Side-chain requirements for an antibody Fv against a secreted Pseudonocardiaceae protein

A site that mixes exposed hydrocarbon with charged groups poses two problems at once: a binder must cover the nonpolar surface while compensating every charge that it withdraws from water. On this secreted protein from Pseudonocardiaceae, possibly represented here by a single domain, a loop carries an aspartate among valine, leucine, proline and cysteines, and the neighbouring helix and strands contribute arginines.

Target sequence: MTIAKELSGRAKAMLRAVAAGRGELSGGREPDLYVDGLPCCDQMVTHDLVRAGLLRARRAVGLDERSDAELTDAGRAAIA

Starting Fv: VH: EVQLVQSGAEVKKPGESLKISCKGSGYTFTDYSLGWVRQMPGKGLEWMGIIHIGLDAKRYSPSFQGQVTISADKSISTAYLQWSSLKASDTAMYYCARLTSDSKVYAFAIWGQGTMVTVSS VL: DIQMTQSPSTLSASVGDRVTITCRASQSDDGDIAWYQQRPGKAPKLLIYKNSNLQSGVPSRFSGSGSGTEFTLTISSLQPDDFATYYCQHFDNWNAEVTFGQGTKVEIK

All structures and binding effects described here are computed, and experiments would be needed to confirm them. Binder residues are marked HC (heavy chain) or LC (light chain), unmarked residues belong to the target, and numbering runs sequentially along each chain. Each variant is made from the best design so far and compared with it.

The variant combining HC S33->G and HC R59->S has far lower predicted affinity than the starting design. HC S33, in CDR-H1, hydrogen bonds to D36, while HC R59, in CDR-H2, only grazes L38. Glycine has no hydroxyl to offer the carboxylate, which may contribute, but the variant yields no reliable binding geometry and the two effects cannot be separated. Neither substitution is kept.

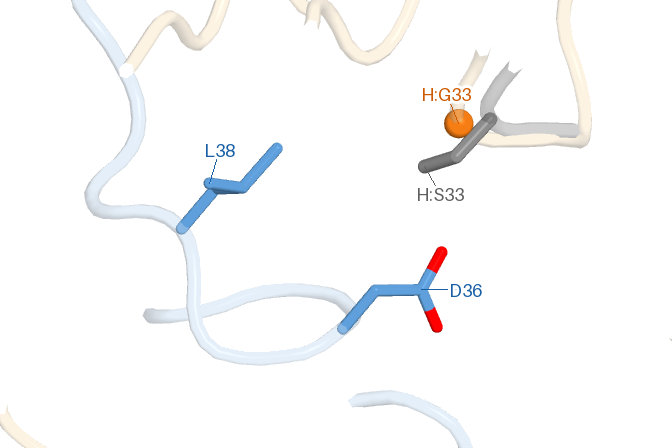
HC S33->G beside D36 and L38, with the old side chain gray, the new one orange and target residues blue. Throughout, dashed lines are the polar contacts of just the one model drawn; a bond that most other predictions lack is treated as absent in the text.

If HC R59->K is introduced alone, binding is predicted to weaken greatly. Lysine preserves the positive charge, yet the Fv can no longer be placed with confidence. The marginal contact between the arginine and L38 does not explain so large a loss, and the starting design stands.

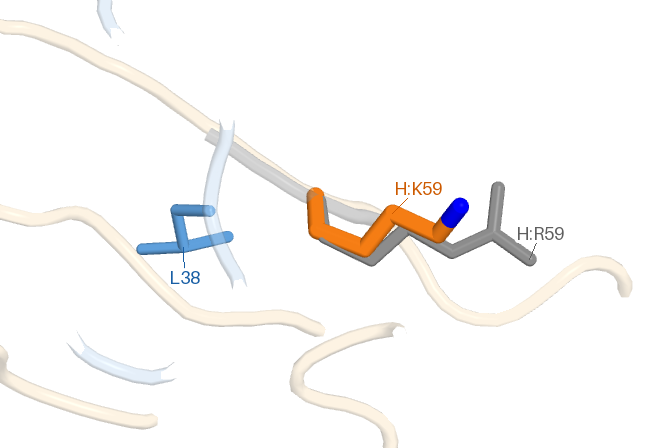
HC R59->K near L38, with the variant superimposed on the earlier pose.

Calculations indicate that HC S33->G with HC I50->G strongly disfavors complex formation. The pair removes both the hydroxyl that bonds to D36 and the CDR-H2 side chain that rests against L38, and no dependable complex emerges. Two glycines could also loosen the binder's backbone, so the cause remains open. Both are discarded.

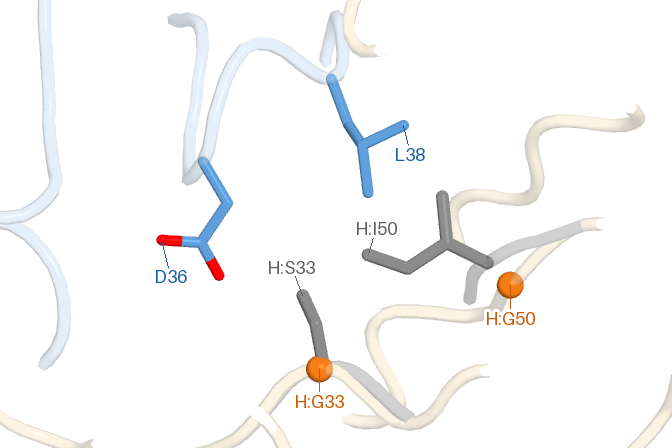
HC S33->G and HC I50->G with D36 and L38, overlaid on the earlier pose.

The HC I50->L variant roughly matches the starting design in predicted affinity. Leucine lies against L38 as isoleucine does, suggesting that this nonpolar contact accepts either branching pattern at the same side-chain volume. With no clear advantage to the change, isoleucine stays.

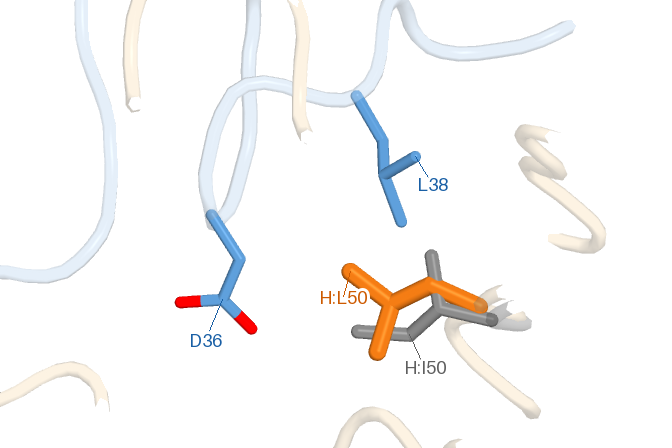
HC I50->L beside D36 and L38.

If HC R59->V and LC A96->V are introduced together, binding is expected to weaken. HC V59 makes fuller contact with L38 than arginine does, and LC V96, in CDR-L3, retains the alanine's contacts with G37 and L38. Elsewhere, however, the salt bridge from HC D31 to R16 disappears. Branched side chains around L38 may nudge the Fv away from that pairing, and neither is retained.

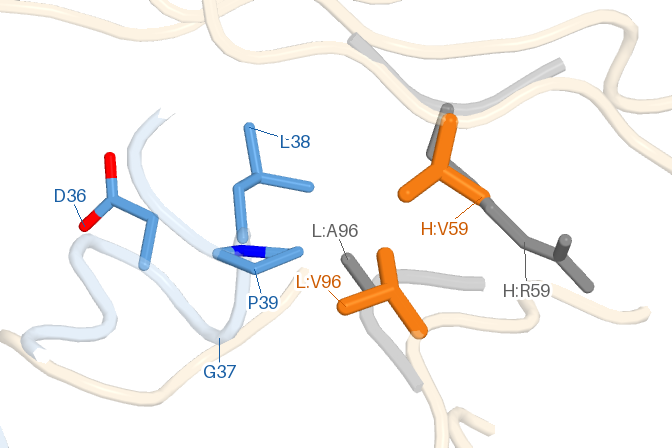
LC A96->V and HC R59->V around D36, G37, L38 and P39.

Calculations indicate that HC K58->I favors complex formation. Both lysine and isoleucine merely brush L38, and the gains appear elsewhere: HC D56 forms a salt bridge with R10, and HC S103 in CDR-H3 settles against G21. The effect is therefore probably indirect. A β-branched residue may steady CDR-H2, or removing a positive charge may leave the nearby aspartate freer to pair with the target. This variant becomes the best design so far.

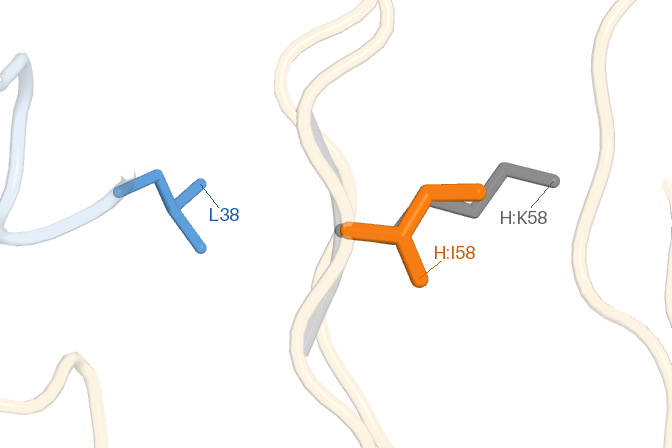
HC K58->I near L38.

The variant carrying HC L55->A and LC W94->E has higher predicted affinity than the best design so far. HC L55 contacts A13, M14, V35 and C40, whereas alanine reaches only V35. LC W94 lies against E65 and R66 and makes a backbone hydrogen bond to R66, which the glutamate only skims. HC S103 also loses a hydrogen bond to the G21 backbone.

In exchange, HC D56 rests against R10 and forms a main-chain hydrogen bond with C41, while HC A57 meets C40. The smaller residue at HC 55 plausibly lets CDR-H2 approach the target loop closely enough to pair backbones, although neither substitution is tested alone. Both are carried forward.

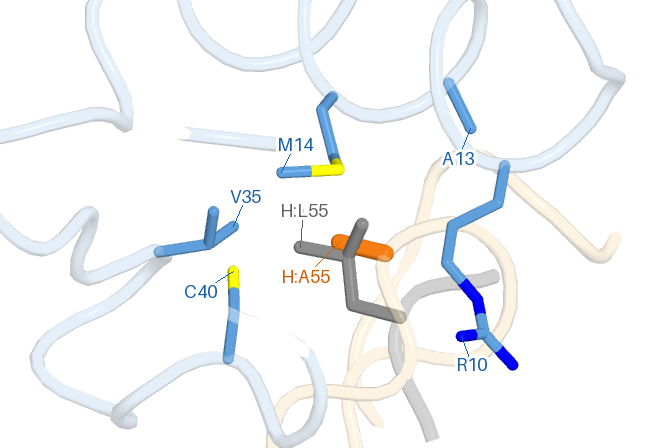
HC L55->A among R10, A13, M14, V35 and C40.

If HC I50->L is introduced into this new background, predicted binding stays about the same. Contact with L38 again persists. HC S103 regains its hydrogen bond to the G21 backbone while HC K104 loses its salt bridge with E24, changes that may offset each other. Isoleucine is again retained.

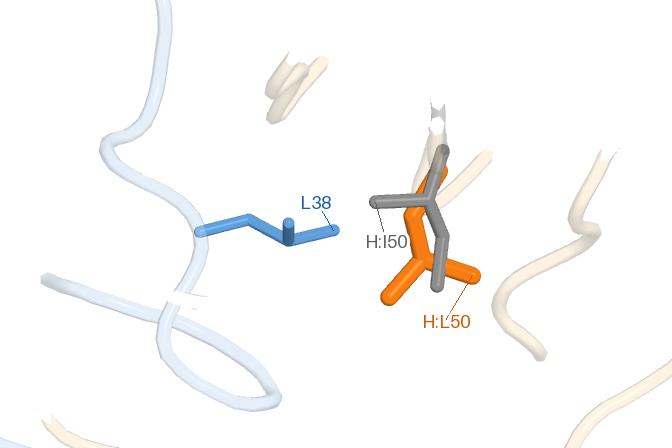
HC I50->L beside L38.

Calculations indicate that HC I50->V with HC L99->Y strongly disfavors complex formation. The original side chains meet L38 and, from CDR-H3, D36, respectively; the variant has no trustworthy bound arrangement. Valine may cover L38 less well, and a tyrosine ring may be too bulky beside D36. The pair is set aside.

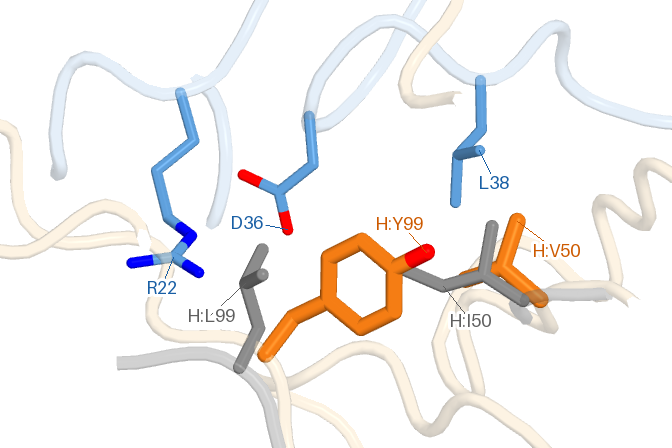
HC L99->Y and HC I50->V with R22, D36 and L38, overlaid on the earlier pose.

The HC A57->I variant shows a large decrease in predicted affinity. Isoleucine keeps the alanine's contacts with L38 and C40 and adds V35, and HC Y32 now touches R22. However, HC A55 leaves V35, HC D56 no longer rests against R10, and the salt bridge between HC D31 and R16 breaks. The extra bulk seems to act as a wedge, gaining local contact at the expense of the surrounding fit. Alanine stays.

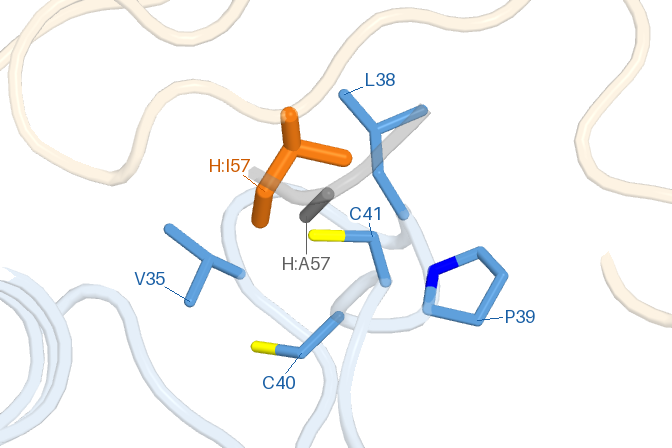
HC A57->I among V35, L38, P39, C40 and C41.

If HC D56->L and HC I58->V are introduced, binding is predicted to weaken sharply. HC D56 pairs with R10 and bonds to the C41 backbone, while HC I58 touches C41 and shares a main-chain hydrogen bond with P39. The variant cannot be positioned reliably. Leucine's inability to form the salt bridge is one likely cause, though the shorter valine may also matter. Neither is adopted.

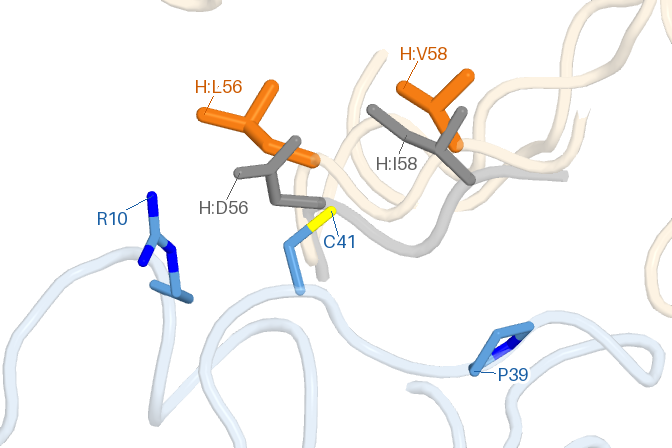
HC D56->L and HC I58->V with R10, P39 and C41, superimposed on the earlier pose.

Calculations indicate that HC D56->S with HC L99->D heavily disfavors association. Serine removes the charge facing R10, and aspartate replaces a nonpolar neighbour of D36 with a like charge. Either electrostatic change could account for the absence of a credible complex, and both are dropped.

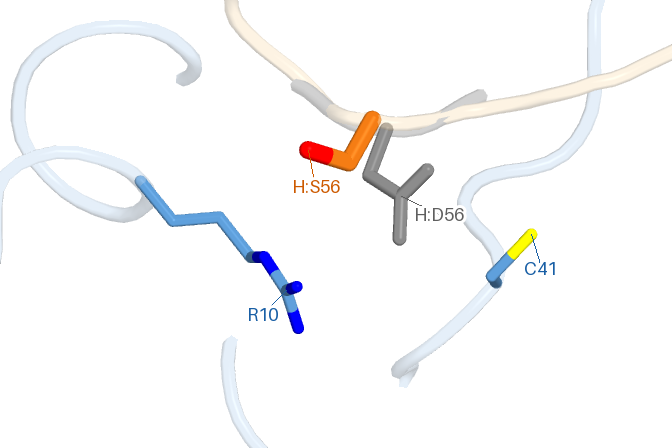
HC D56->S with R10 and C41, overlaid on the earlier pose.

The variant combining HC L99->M and HC K104->Y has lower predicted affinity. Methionine preserves the contact with D36. Tyrosine trades the lysine's salt bridges with E24 and D68 for contact with G21 and hydrogen bonds to D68 and the G21 backbone, while HC S103 gains a bond to the A20 backbone. These neutral interactions may not repay the lost charge pairing, although methionine could share responsibility. Neither substitution is kept.

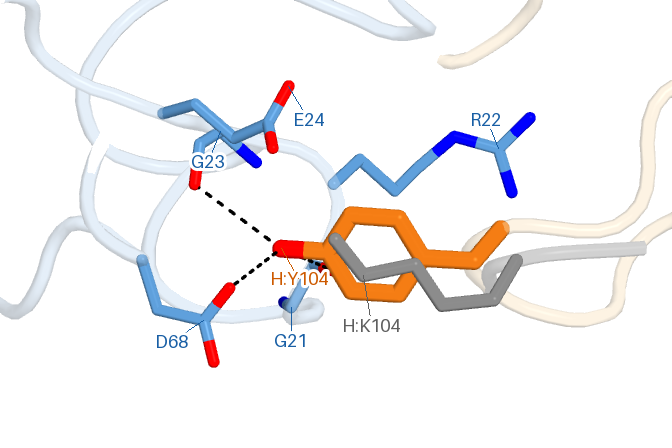
HC K104->Y among G21, R22, G23, E24 and D68.

If HC D31->K is introduced, binding is expected to become much weaker. The CDR-H1 aspartate forms a salt bridge with R16 on the target helix, so lysine would replace attraction with repulsion. This probably explains why no convincing binding mode is found. The aspartate is retained.

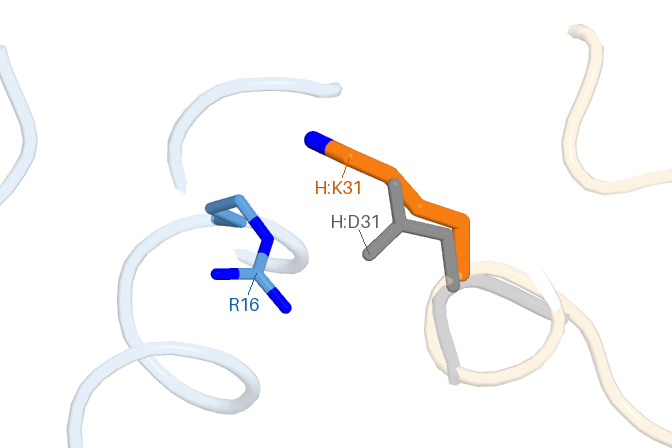
HC D31->K near R16, with the variant superimposed on the earlier pose.

Calculations indicate that HC D102->P with LC N93->F strongly disfavors complex formation. Originally, HC D102 lightly touches R22 and the LC N93 backbone hydrogen bonds to R66. In the variant the Fv shifts, bringing the proline just within reach of P39 and the phenylalanine against R10, M14, C40 and C41. HC D31 loses its bridge to R16, and HC T100 and HC S101 lose their backbone bonds to R22. The aromatic ring may favor a competing nonpolar patch, or proline may distort CDR-H3. Both are rejected.

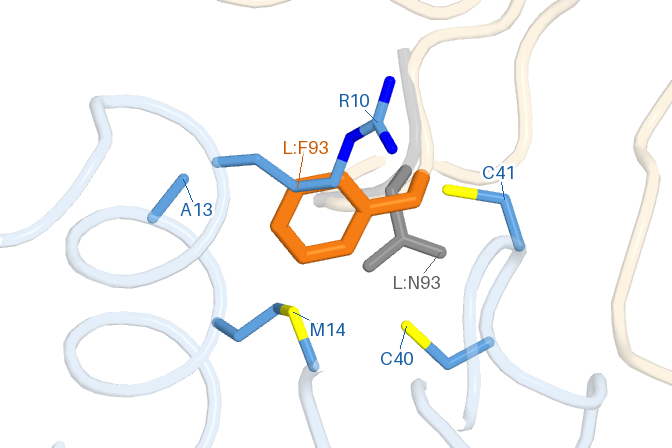
LC N93->F with R10, A13, M14, C40 and C41, with the earlier binder overlaid on the new pose.

The variant carrying HC I51->L and LC N93->R has increased predicted affinity. Leucine, like isoleucine, scarcely reaches L38, and arginine keeps the asparagine's backbone hydrogen bond to R66. These unchanged contacts do not explain the gain, and neither substitution can be credited alone. Both enter the best design so far.

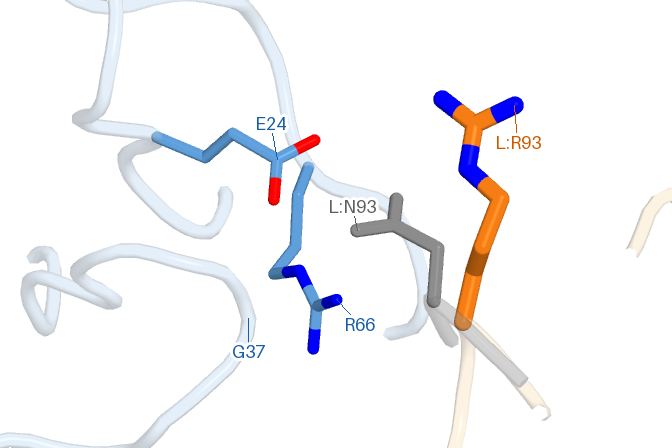
LC N93->R near E24, G37 and R66.

If HC L99->P is introduced, predicted binding weakens greatly. Leucine lies against D36, whereas proline makes no persistent target contact. HC Y106 gains contact with L38 and a hydrogen bond to the D36 backbone, but the bonds from HC S33 to D36, HC T100 to R22 and LC R93 to R66 are lost. Proline's constrained backbone probably reshapes CDR-H3 and disturbs its neighbours, so leucine stays.

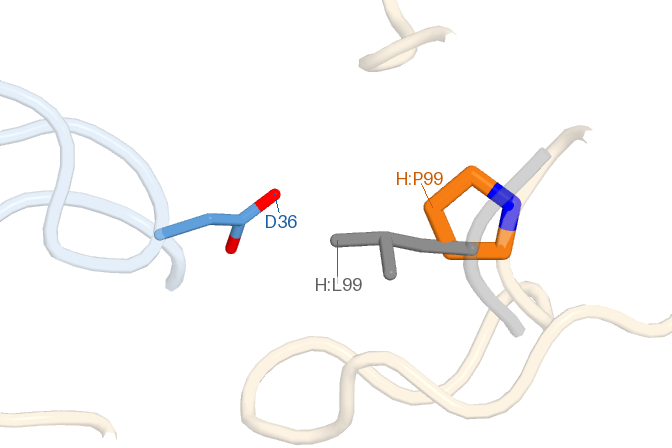
HC L99->P beside D36.

The best design overall combines HC I51->L, HC L55->A, HC K58->I, LC N93->R and LC W94->E, and is predicted to bind far better than the starting Fv, with a confidently modelled interface.

Final Fv: VH: EVQLVQSGAEVKKPGESLKISCKGSGYTFTDYSLGWVRQMPGKGLEWMGILHIGADAIRYSPSFQGQVTISADKSISTAYLQWSSLKASDTAMYYCARLTSDSKVYAFAIWGQGTMVTVSS VL: DIQMTQSPSTLSASVGDRVTITCRASQSDDGDIAWYQQRPGKAPKLLIYKNSNLQSGVPSRFSGSGSGTEFTLTISSLQPDDFATYYCQHFDRENAEVTFGQGTKVEIK

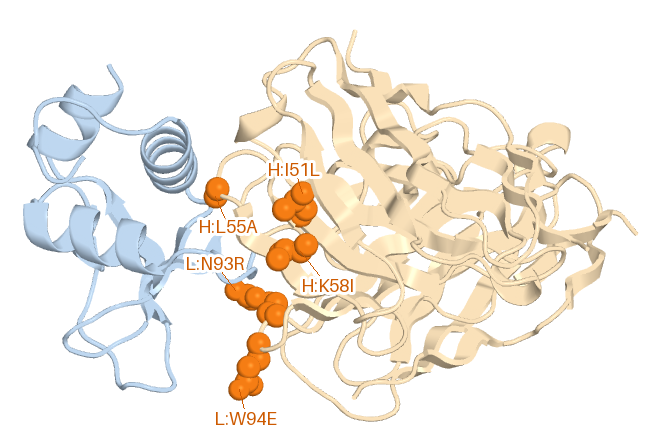
The final complex, with the target pale blue, the binder pale orange and side chains that differ from the start shown as orange spheres.

The predictions favor a binder that fits closely against the target segment from V35 to C41. Small side chains at HC 55 and HC 57, with isoleucine at HC 58, accompany main-chain pairing with P39 and C41. L38 accepts isoleucine or leucine at HC 50, alongside LC A96, while D36 is met by the HC S33 hydroxyl and flanked by HC L99 and HC Y106. Around this core, the favored charges are complementary: acidic residues at HC 31 and HC 56 for R16 and R10, and lysine at HC 104 for D68. Backbone hydrogen bonds from CDR-H3 and CDR-L3 engage R22 and R66.

The clearest changes to avoid, each tested alone, are added bulk at HC 57, charge reversal at HC 31, proline at HC 99 and lysine in place of HC R59. At this site, the predictions do not reward additional nonpolar contact when it comes at the cost of the surrounding salt bridges and backbone hydrogen bonds.